Engineer: Which surface of the target does the binder cover?

Analyst: The target is a cupin domain-containing protein from Alphaproteobacteria. The binder, an antibody Fv, covers a patch of strands and loops, along with a short helix near the C-terminus. Every structure and change in binding discussed here is a computational prediction, not a measurement.

Engineer: The target sequence is: MKKISVPDRLSGIDPTGPDILGQFAVSGSAMVGLVHIPAGSTDHFWERHGDGDEILYVLEGRACFTALSEDGSPTVKDAAPGDLLILARNEAHQAHIQKDLRLIFITPQEGNEAWTDDPSVTPRH

The starting antibody is: VH: EVQLQQSGAELVRPGASVKLSCKASGYNFLLSSVHWVKQTPVHGLEWIGAIYIAIDDTVYNQKFKGKATLTADISSTTAYMELRSLTSEDSAVYFCISYSADKRAAYWGQGTTLTVSS VL: DIVMTQSPSSLAVSAGEKVTLSCKSSQSVYSFFYGANLLAWYQQKPGLSPTLLIYWASNRYSGVPDRFTGSGSGTDFTLTITSVQAEDLAVYYCKQSYTYTTFGGGTKLEIK

This is the structural model for those sequences.
């Protein structure tokens, strides 16, 4: 999981060329959208994206993201307005929403998996 | 096998503080949360708050802010709840509930009875 | 904060009777993330920790007898027990998980 402060990068940018924030890969199509996530509404929700990377750009609110490496080691990053996150392919992640979060997402269309740590909210097909 | 073992029953005087414990084993405690719930005959179950171990963050029900303090010790895999300025209204059974990311499951402790009496 | 209101607070019925327990939330508990109402029902038998009966308003948890039926949507939810048995003596709680956690006040069921 990578976090980039867009305001910080903008402060150093000039018209001589782009500042490349990162690279991402998606197998097939991706969705681009907007979402509003209420505080405390995803505390039990885990997901990963099998078909590519995910990009999140925080417009409003505050959250703490946890992402797991292949060995299960956690990386934790706080996210605030102006932060761009890149969640790698197959990287399991969770968000604890501290203030109602509004963000742009770019998410692989297919190959997505979700699960919970609370059976009272576990989805069934 | 997963276990949540809560500390034993407490009998305390008004105005004192008490620290209740919830000892976890059998899962990845670092990737878990521990929630605390108060139970009384009058109010039933009331959510007190939660501690998220990996991010070291706590969330409280507004009713319990200033009354309860949630902490954890990663090395002993134990969560704690301290209740301060005890009154008879704090007499209750207190449960811990842990949500385990690696087990994808929730576990309830057995409950701790707190009696606040003069 | 979401307030959960249960009714009745208690009732006593004979074995074999049908009972309906009410749970009302102060706002919708529907989550588009899960595609479901995040409303659960718990049973707590005397001296024991609560156990999960119903999730997503209407789905029975593993091992829960067919006589327990959850229903409702939005803000109004019910738990129905179609033929009450002696072992159903318990307090029943609803819980919302849409934002954080809130329990209802409980309904005590007694068997005559």
């Amino acid at each position: 999981m990578k976090k980039i402060s867009v305001p910080d990068r903008l402060s150093g940018i000039d018209p001589t060329g782009p500042d490349i924030l990162g690279q991402f890969a998606v197998s097939g199509s991706a969705m681009v959208g907007l979402v509003h996530i209420p505080a405390g509404s995803t505390d039990h929700f885990w997901e990963r994206h099998g078909d590519g990377d995910e990009i999140l750009y925080v417009l409003e609110g505050r959250a703490c993201f946890t992402a797991l490496s292949e060995d299960g080691s956690p990386t934790v990053k706080d996210a605030a307005p102006g932060d761009l996150l890149i969640l790698a392919r197959n990287e399991a992640h969770q968000a604890h929403i501290q203030k109602d979060l509004r963000l742009i997402f770019i998410t692989p269309q297919e190959g997505n998996e979700a699960w919970t740590d609370d059976p009272s909210v576990t989805p069934r097909h | 096998e997963v276990q949540l073992q809560q500390s034993g029953a407490e009998l305390v005087r008004p105005g004192a503080s008490v620290k209740l414990s919830c000892k976890a084993s059998g899962y990845n405690f670092l990737l878990s949360s521990v929630h605390w719930v108060k139970q009384t005959p009058v109010h039933g179950l009331e959510w007190i708050g939660a501690i998220y171990i990996a991010i070291d963050d706590t969330v409280y029900n507004q009713k319990f802010k200033g009354k309860a303090t949630l902490t954890a010790d990663i090395s002993s895999t134990t969560a704690y709840m301290e209740l301060r300025s005890l009154t008879s209204e704090d007499s209750a059974v207190y449960f811990c509930i842990s949500y385990s990311a690696d087990k994808r499951a929730a576990y309830w402790g057995q409950g701790t009875t707190l009696t606040v009496s003069s | 904060d979401i307030v959960m209101t249960q009714s009745p607070s208690s009732l006593a019925v004979s074995a074999g009777e049908k009972v309906t327990l009410s749970c009302k939330s102060s706002q919708s508990v529907y989550s588009f993330f899960y595609g479901a109402n995040l409303l659960a029902w718990y049973q707590q038998k005397p001296g024991l920790s609560p156990t999960l009966l119903i999730y997503w308003a209407s789905n029975r948890y593993s091992g829960v007898p067919d006589r327990f039926t959850g229903s409702g949507s939005g803000t109004d939810f019910t738990l129905t027990i179609t033929s009450v048995q002696a072992e159903d003596l318990a307090v029943y709680y609803c819980k919302q998980s849409y934002t954080y956690t809130t329990f209802g006040g409980g309904t005590k069921l007694e068997i005559k």

How do we name residues?

Analyst: H: marks the heavy chain and L: the light chain, while target residues have no prefix. Numbering runs sequentially along each chain. Each round is compared with the parent sequence, the best design up to that point.

Engineer: What does H:Tyr52→Phe do?

Analyst: Predicted affinity increases, and the change is kept. In CDR-H2, tyrosine lies against Asp43 and His96 and hydrogen-bonds to Asp43. Phenylalanine gives up the bond but retains both neighbours, and L:Phe33 gains contact with Phe45. The ring appears to matter more than the hydroxyl, perhaps because burying a polar group costs more than its bond repays.

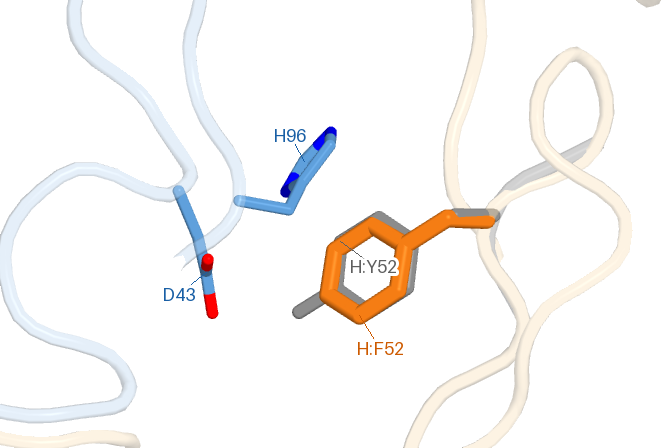
H:Tyr52→Phe beside Asp43 and His96, with the old side chain gray, the new one orange and target residues blue. Dashes in these pictures mark polar contacts in a single prediction; the text counts only contacts that most of the models share.

Engineer: And L:Phe33→Lys?

Analyst: The modelled interface deteriorates sharply, so phenylalanine stays. Its ring in CDR-L1 rests against Ile37, Thr42 and Phe45, and lysine trades these for a salt bridge with Glu47. Neighbouring L:Phe32 and L:Tyr34 also lose contacts, though backbone hydrogen bonds appear elsewhere. An ion pair seems a poor substitute for filling this largely hydrophobic patch.

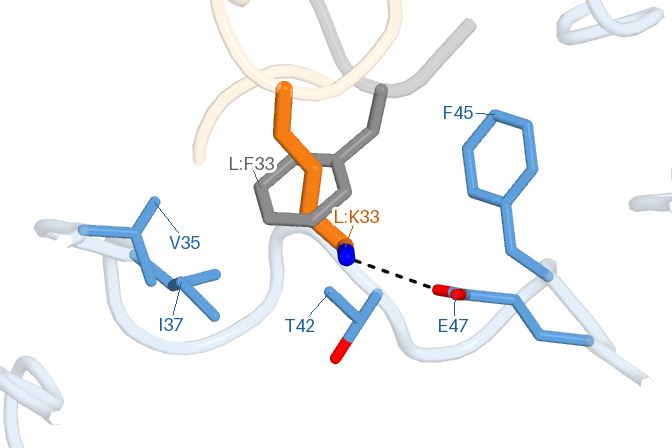
L:Phe33→Lys with target residues Val35, Ile37, Thr42, Phe45 and Glu47.

Engineer: What about L:Tyr61→Phe + L:Lys95→Ala?

Analyst: The pair is predicted to weaken binding greatly and is dropped. L:Phe61 in CDR-L2 still meets Pro119, as tyrosine does. In CDR-L3, however, lysine forms a salt bridge with Asp118 and a hydrogen bond with Ser120, whereas alanine makes no lasting contact. The missing lysine is the likelier cause, although neither change is tested alone.

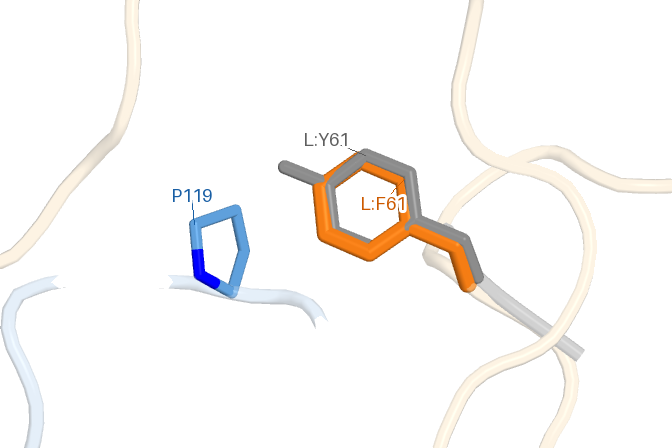
L:Tyr61→Phe next to the target's Pro119.

Engineer: How does H:Tyr99→Leu + L:Ala40→Glu fare?

Analyst: It is predicted to be severely damaging, and the parent sequence stands. H:Tyr99 in CDR-H3 sits against His44, Asp117 and Asp118, while L:Ala40 in CDR-L1 just grazes Ser120. The variant cannot be placed reliably on the target, so its contacts are unknown. Losing a broad ring or adding negative charge near the aspartates could each be responsible.

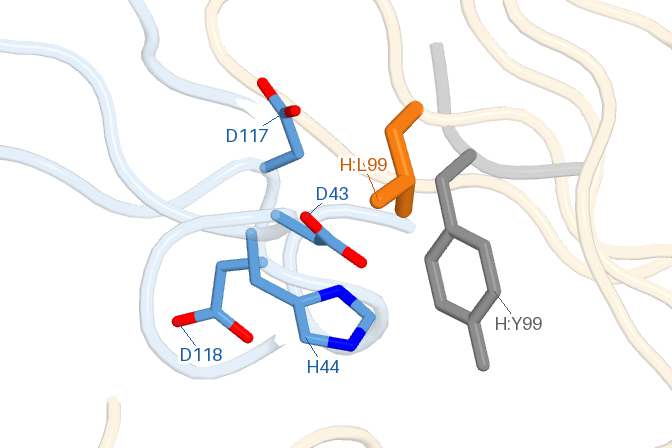
H:Tyr99→Leu with target residues Asp43, His44, Asp117 and Asp118.

Engineer: Next comes H:Asp57→Glu + L:Tyr100→Gly.

Analyst: Predicted affinity decreases steeply, and neither is retained. Glutamate in CDR-H2 preserves the hydrogen bond to Gln98, but its longer side chain brings negative charge near Asp78. In CDR-L3, tyrosine lies along Ala39 and Gly40 and shares a backbone hydrogen bond with Gly40; glycine loses the bond and only brushes them. Repulsion and lost packing may both contribute.

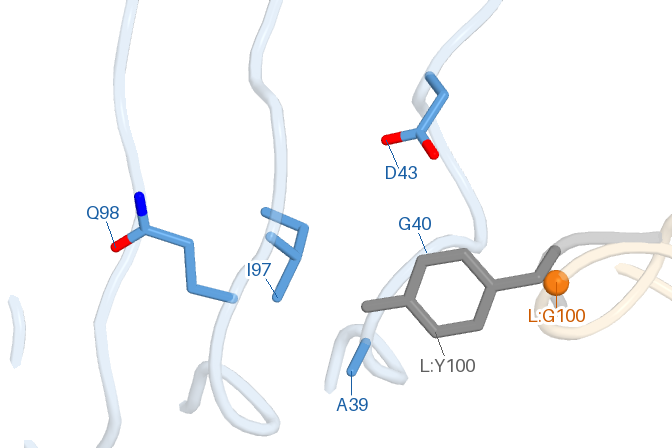
L:Tyr100→Gly with target residues Ala39, Gly40, Asp43, Ile97 and Gln98.

Engineer: What happens with L:Asn59→Tyr + L:Tyr100→Phe?

Analyst: This is predicted to weaken binding substantially, so the parent sequence is unchanged. L:Tyr59 in CDR-L2 leans on Arg124, which asparagine scarcely reaches, and L:Phe100 keeps the tyrosine's contacts and backbone bond. Nearby, L:Phe33 exchanges Phe45 for Val35, which L:Phe32 loses. These modest shifts do not explain so large a decline.

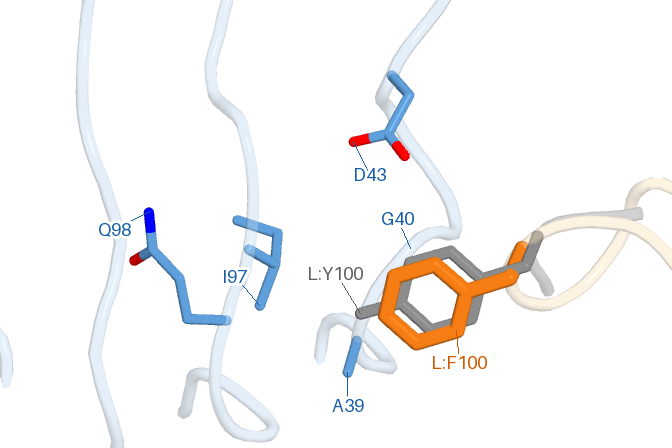
L:Tyr100→Phe with target residues Ala39, Gly40, Asp43, Ile97 and Gln98.

Engineer: And H:Arg104→Gly + L:Phe33→Tyr?

Analyst: The modelled interface deteriorates badly, and both are discarded. In the parent sequence, H:Arg104 of CDR-H3 lies against Trp115 and L:Phe33 occupies its hydrophobic patch. No dependable binding arrangement emerges for the variant. Glycine removes a long side chain and may loosen the loop, while tyrosine adds a hydroxyl among greasy neighbours, but their effects cannot be separated.

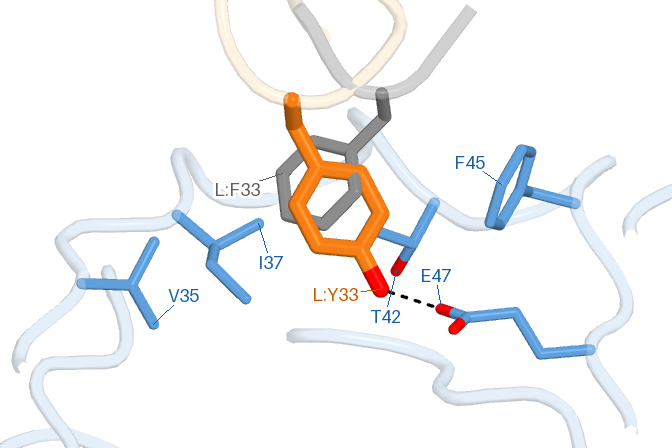
L:Phe33→Tyr with target residues Val35, Ile37, Thr42, Phe45 and Glu47.

Engineer: What does H:Ala54→Val + L:Leu38→Pro give?

Analyst: It is predicted to be advantageous, and both join the parent sequence. Alanine in CDR-H2 hardly reaches Val76, whereas the larger valine nestles against Pro74 and Val76, although H:Leu30 loses Pro74. Proline in CDR-L1 has less contact with Val121 than leucine. Around it, L:Tyr34 moves its hydrogen bond from the backbone of Phe45 to that of Ser41, and L:Ala36 meets Arg124. Better hydrophobic filling, a reshaped loop or both could account for the gain.

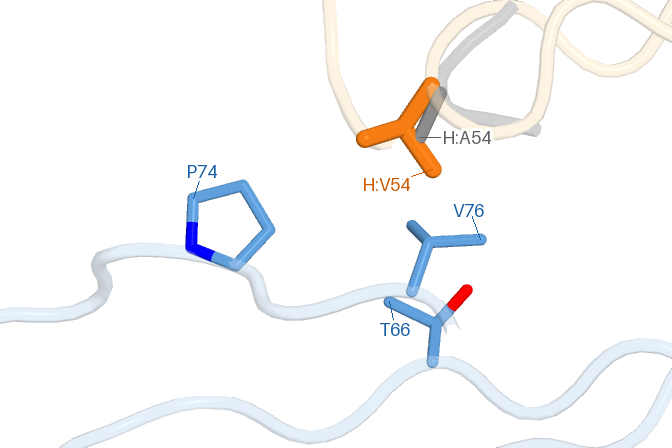
H:Ala54→Val with target residues Thr66, Pro74 and Val76.

Engineer: How about L:Tyr34→Glu + L:Tyr100→Pro?

Analyst: Predicted affinity decreases markedly, so both tyrosines remain. Glutamate still touches Phe45 but lacks the bond to Ser41. Proline, which has no backbone NH to donate, loses the bond to Gly40 and any persistent target contact. L:Trp56 also parts from Thr122. New contacts between H:Asp57 and His96 apparently fail to compensate.

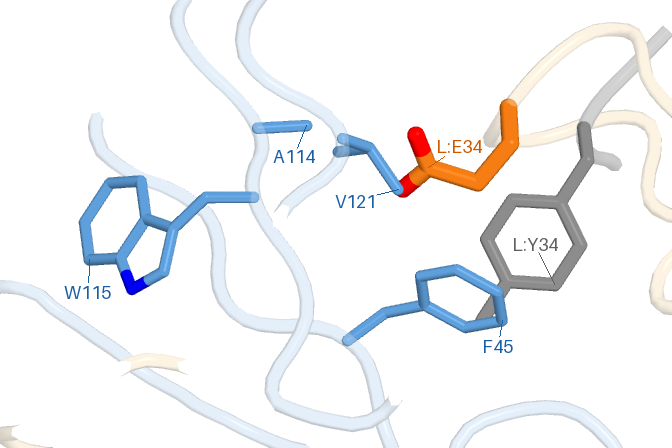
L:Tyr34→Glu with target residues Phe45, Ala114, Trp115 and Val121, the old binder laid onto the new pose.

Engineer: And H:Tyr99→Trp + L:Ser97→Asp?

Analyst: The combination is predicted to be highly damaging and is set aside. Tryptophan keeps the tyrosine's contacts with His44, Asp117 and Asp118. L:Ser97 in CDR-L3 only skims Ser41, Ser120 and Val121, but aspartate there puts a like charge beside Asp118. The light chain also loses hydrogen bonds to Ser41 and Thr122. Repulsion is a plausible cause, though the bulkier ring may share the blame.

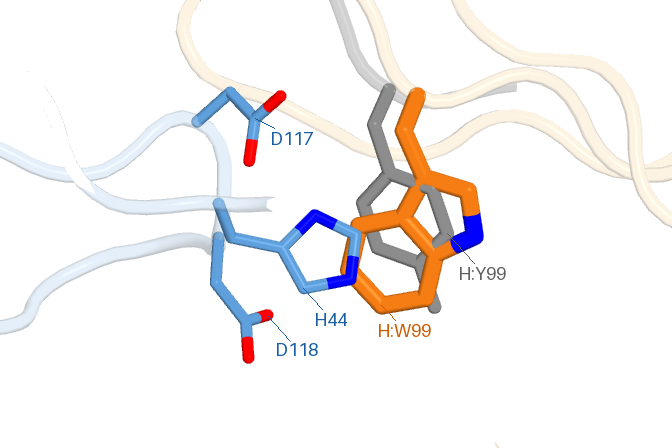
H:Tyr99→Trp with target residues His44, Asp117 and Asp118.

Engineer: What does L:Ala36→Asn do?

Analyst: It is predicted to be tolerated, with no clear gain or loss, so the parent sequence keeps alanine. Alanine in CDR-L1 rests on Arg124, and the more polar asparagine touches it only lightly. That contact seems to contribute little.

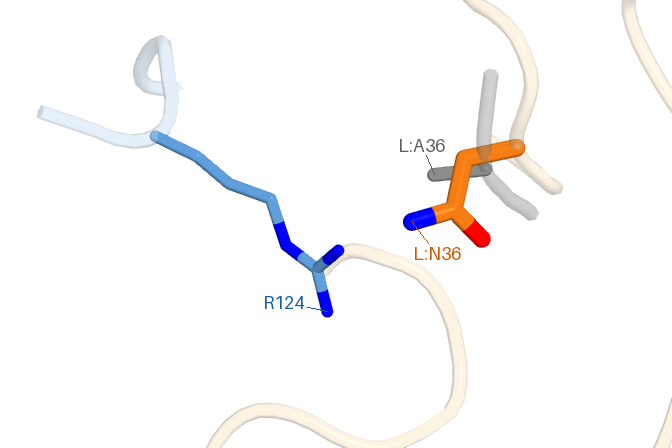
L:Ala36→Asn next to the target's Arg124.

Engineer: What about H:Asp57→Gly + L:Trp56→Thr?

Analyst: The modelled interface improves, and both are carried forward. Glycine gives up the bond to Gln98 but removes a negative charge from the vicinity of Asp78. In CDR-L2, threonine loses the tryptophan's contact with Arg124, keeps Val121 and Thr122, including the bond to the Thr122 backbone, and adds a backbone hydrogen bond with Ser120. L:Tyr34 now bonds to the backbone of His44 instead of Ser41 and touches Thr116. Smaller side chains may let the surfaces settle closer, but neither change can take sole credit.

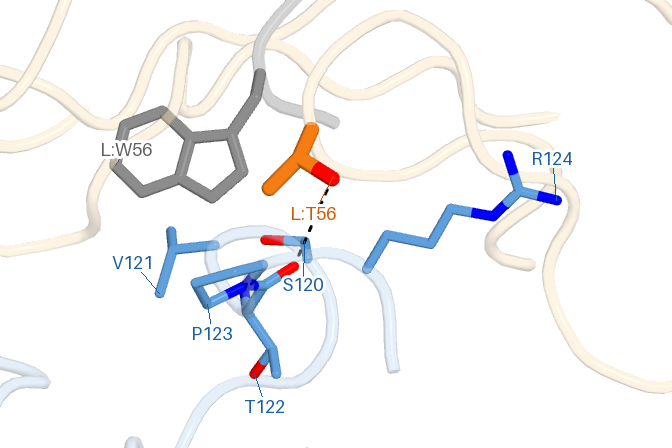
L:Trp56→Thr with target residues Ser120, Val121, Thr122, Pro123 and Arg124.

Engineer: And L:Tyr98→Phe?

Analyst: Predicted affinity is essentially unchanged, and the change is not adopted. Either ring in CDR-L3 merely brushes Pro38, Gly40 and Ser41 of the target, so the hydroxyl seems dispensable. A new bond from L:Tyr100 to the Ile97 backbone brings no evident benefit.

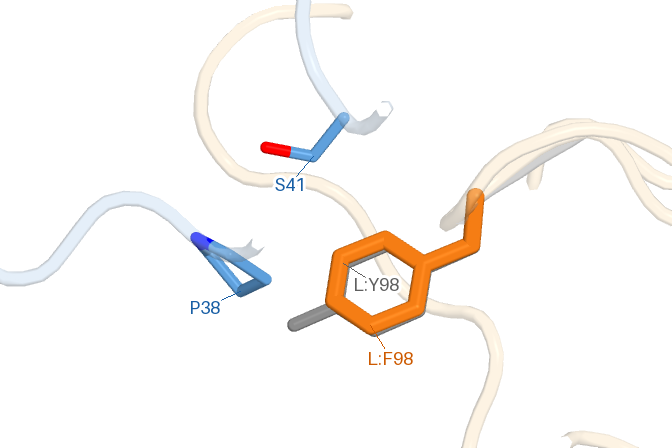
L:Tyr98→Phe with target residues Pro38 and Ser41.

Engineer: What does H:Phe52→Leu do?

Analyst: It is predicted to weaken binding, so phenylalanine stays. Leucine still meets His96 but no longer Asp43, and L:Tyr34 loses its bond to His44. Both aromatic residues tried here span Asp43 and His96, suggesting that a flat ring fits where hydrophobicity alone falls short.

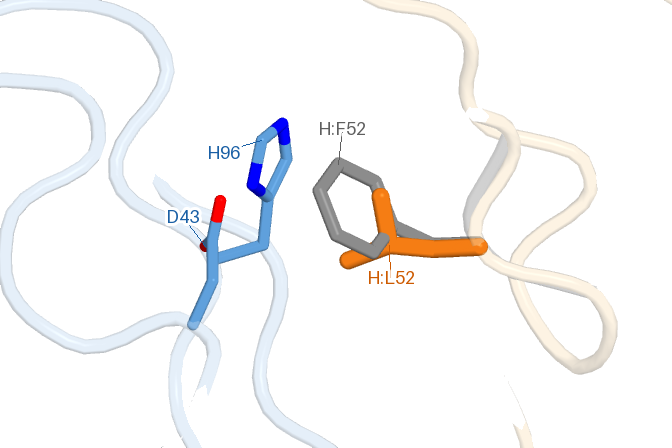
H:Phe52→Leu with target residues Asp43 and His96.

Engineer: Which design is best overall?

Analyst: The one carrying H:Tyr52→Phe + H:Ala54→Val + H:Asp57→Gly + L:Leu38→Pro + L:Trp56→Thr. It is predicted to bind far more strongly than the start, and its interface is modelled with confidence.

Its sequence is: VH: EVQLQQSGAELVRPGASVKLSCKASGYNFLLSSVHWVKQTPVHGLEWIGAIFIVIDGTVYNQKFKGKATLTADISSTTAYMELRSLTSEDSAVYFCISYSADKRAAYWGQGTTLTVSS VL: DIVMTQSPSSLAVSAGEKVTLSCKSSQSVYSFFYGANPLAWYQQKPGLSPTLLIYTASNRYSGVPDRFTGSGSGTDFTLTITSVQAEDLAVYYCKQSYTYTTFGGGTKLEIK

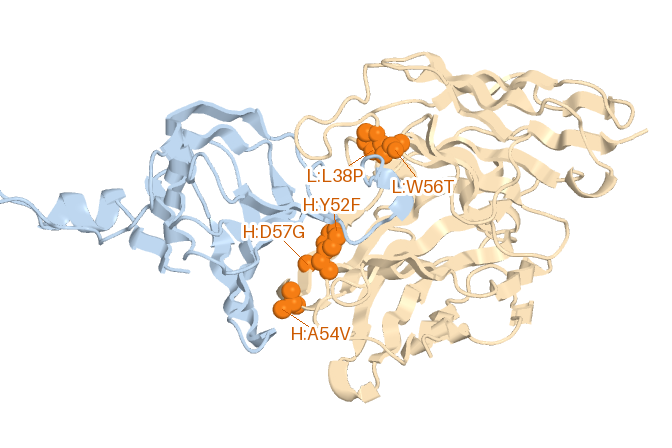
The whole final complex, with the target pale blue, the binder pale orange and side chains that differ from the start as orange spheres.

Engineer: So what does this target want from a binder?

Analyst: The clearest preferences in the predictions are for phenylalanine rings: H:Phe52 across Asp43 and His96, and L:Phe33 against Ile37, Thr42 and Phe45. The favored design also sets the aliphatic H:Leu31, H:Val54 and H:Ile55 on the strands around Pro74 and Val76.

Paired changes give less certain support for keeping positive L:Lys95 at Asp118, long H:Arg104 on Trp115, and tyrosines at H:99 by Asp117, L:34 by His44 and Phe45, and L:100 along Gly40. They also favor small residues at H:57 and L:56, with proline at L:38. L:36 and L:98 appear more forgiving.

The predictions argue against negative charge near Asp118 or Asp78, trading hydrophobic packing for a salt bridge at L:33, and disturbing the backbone bond to Gly40.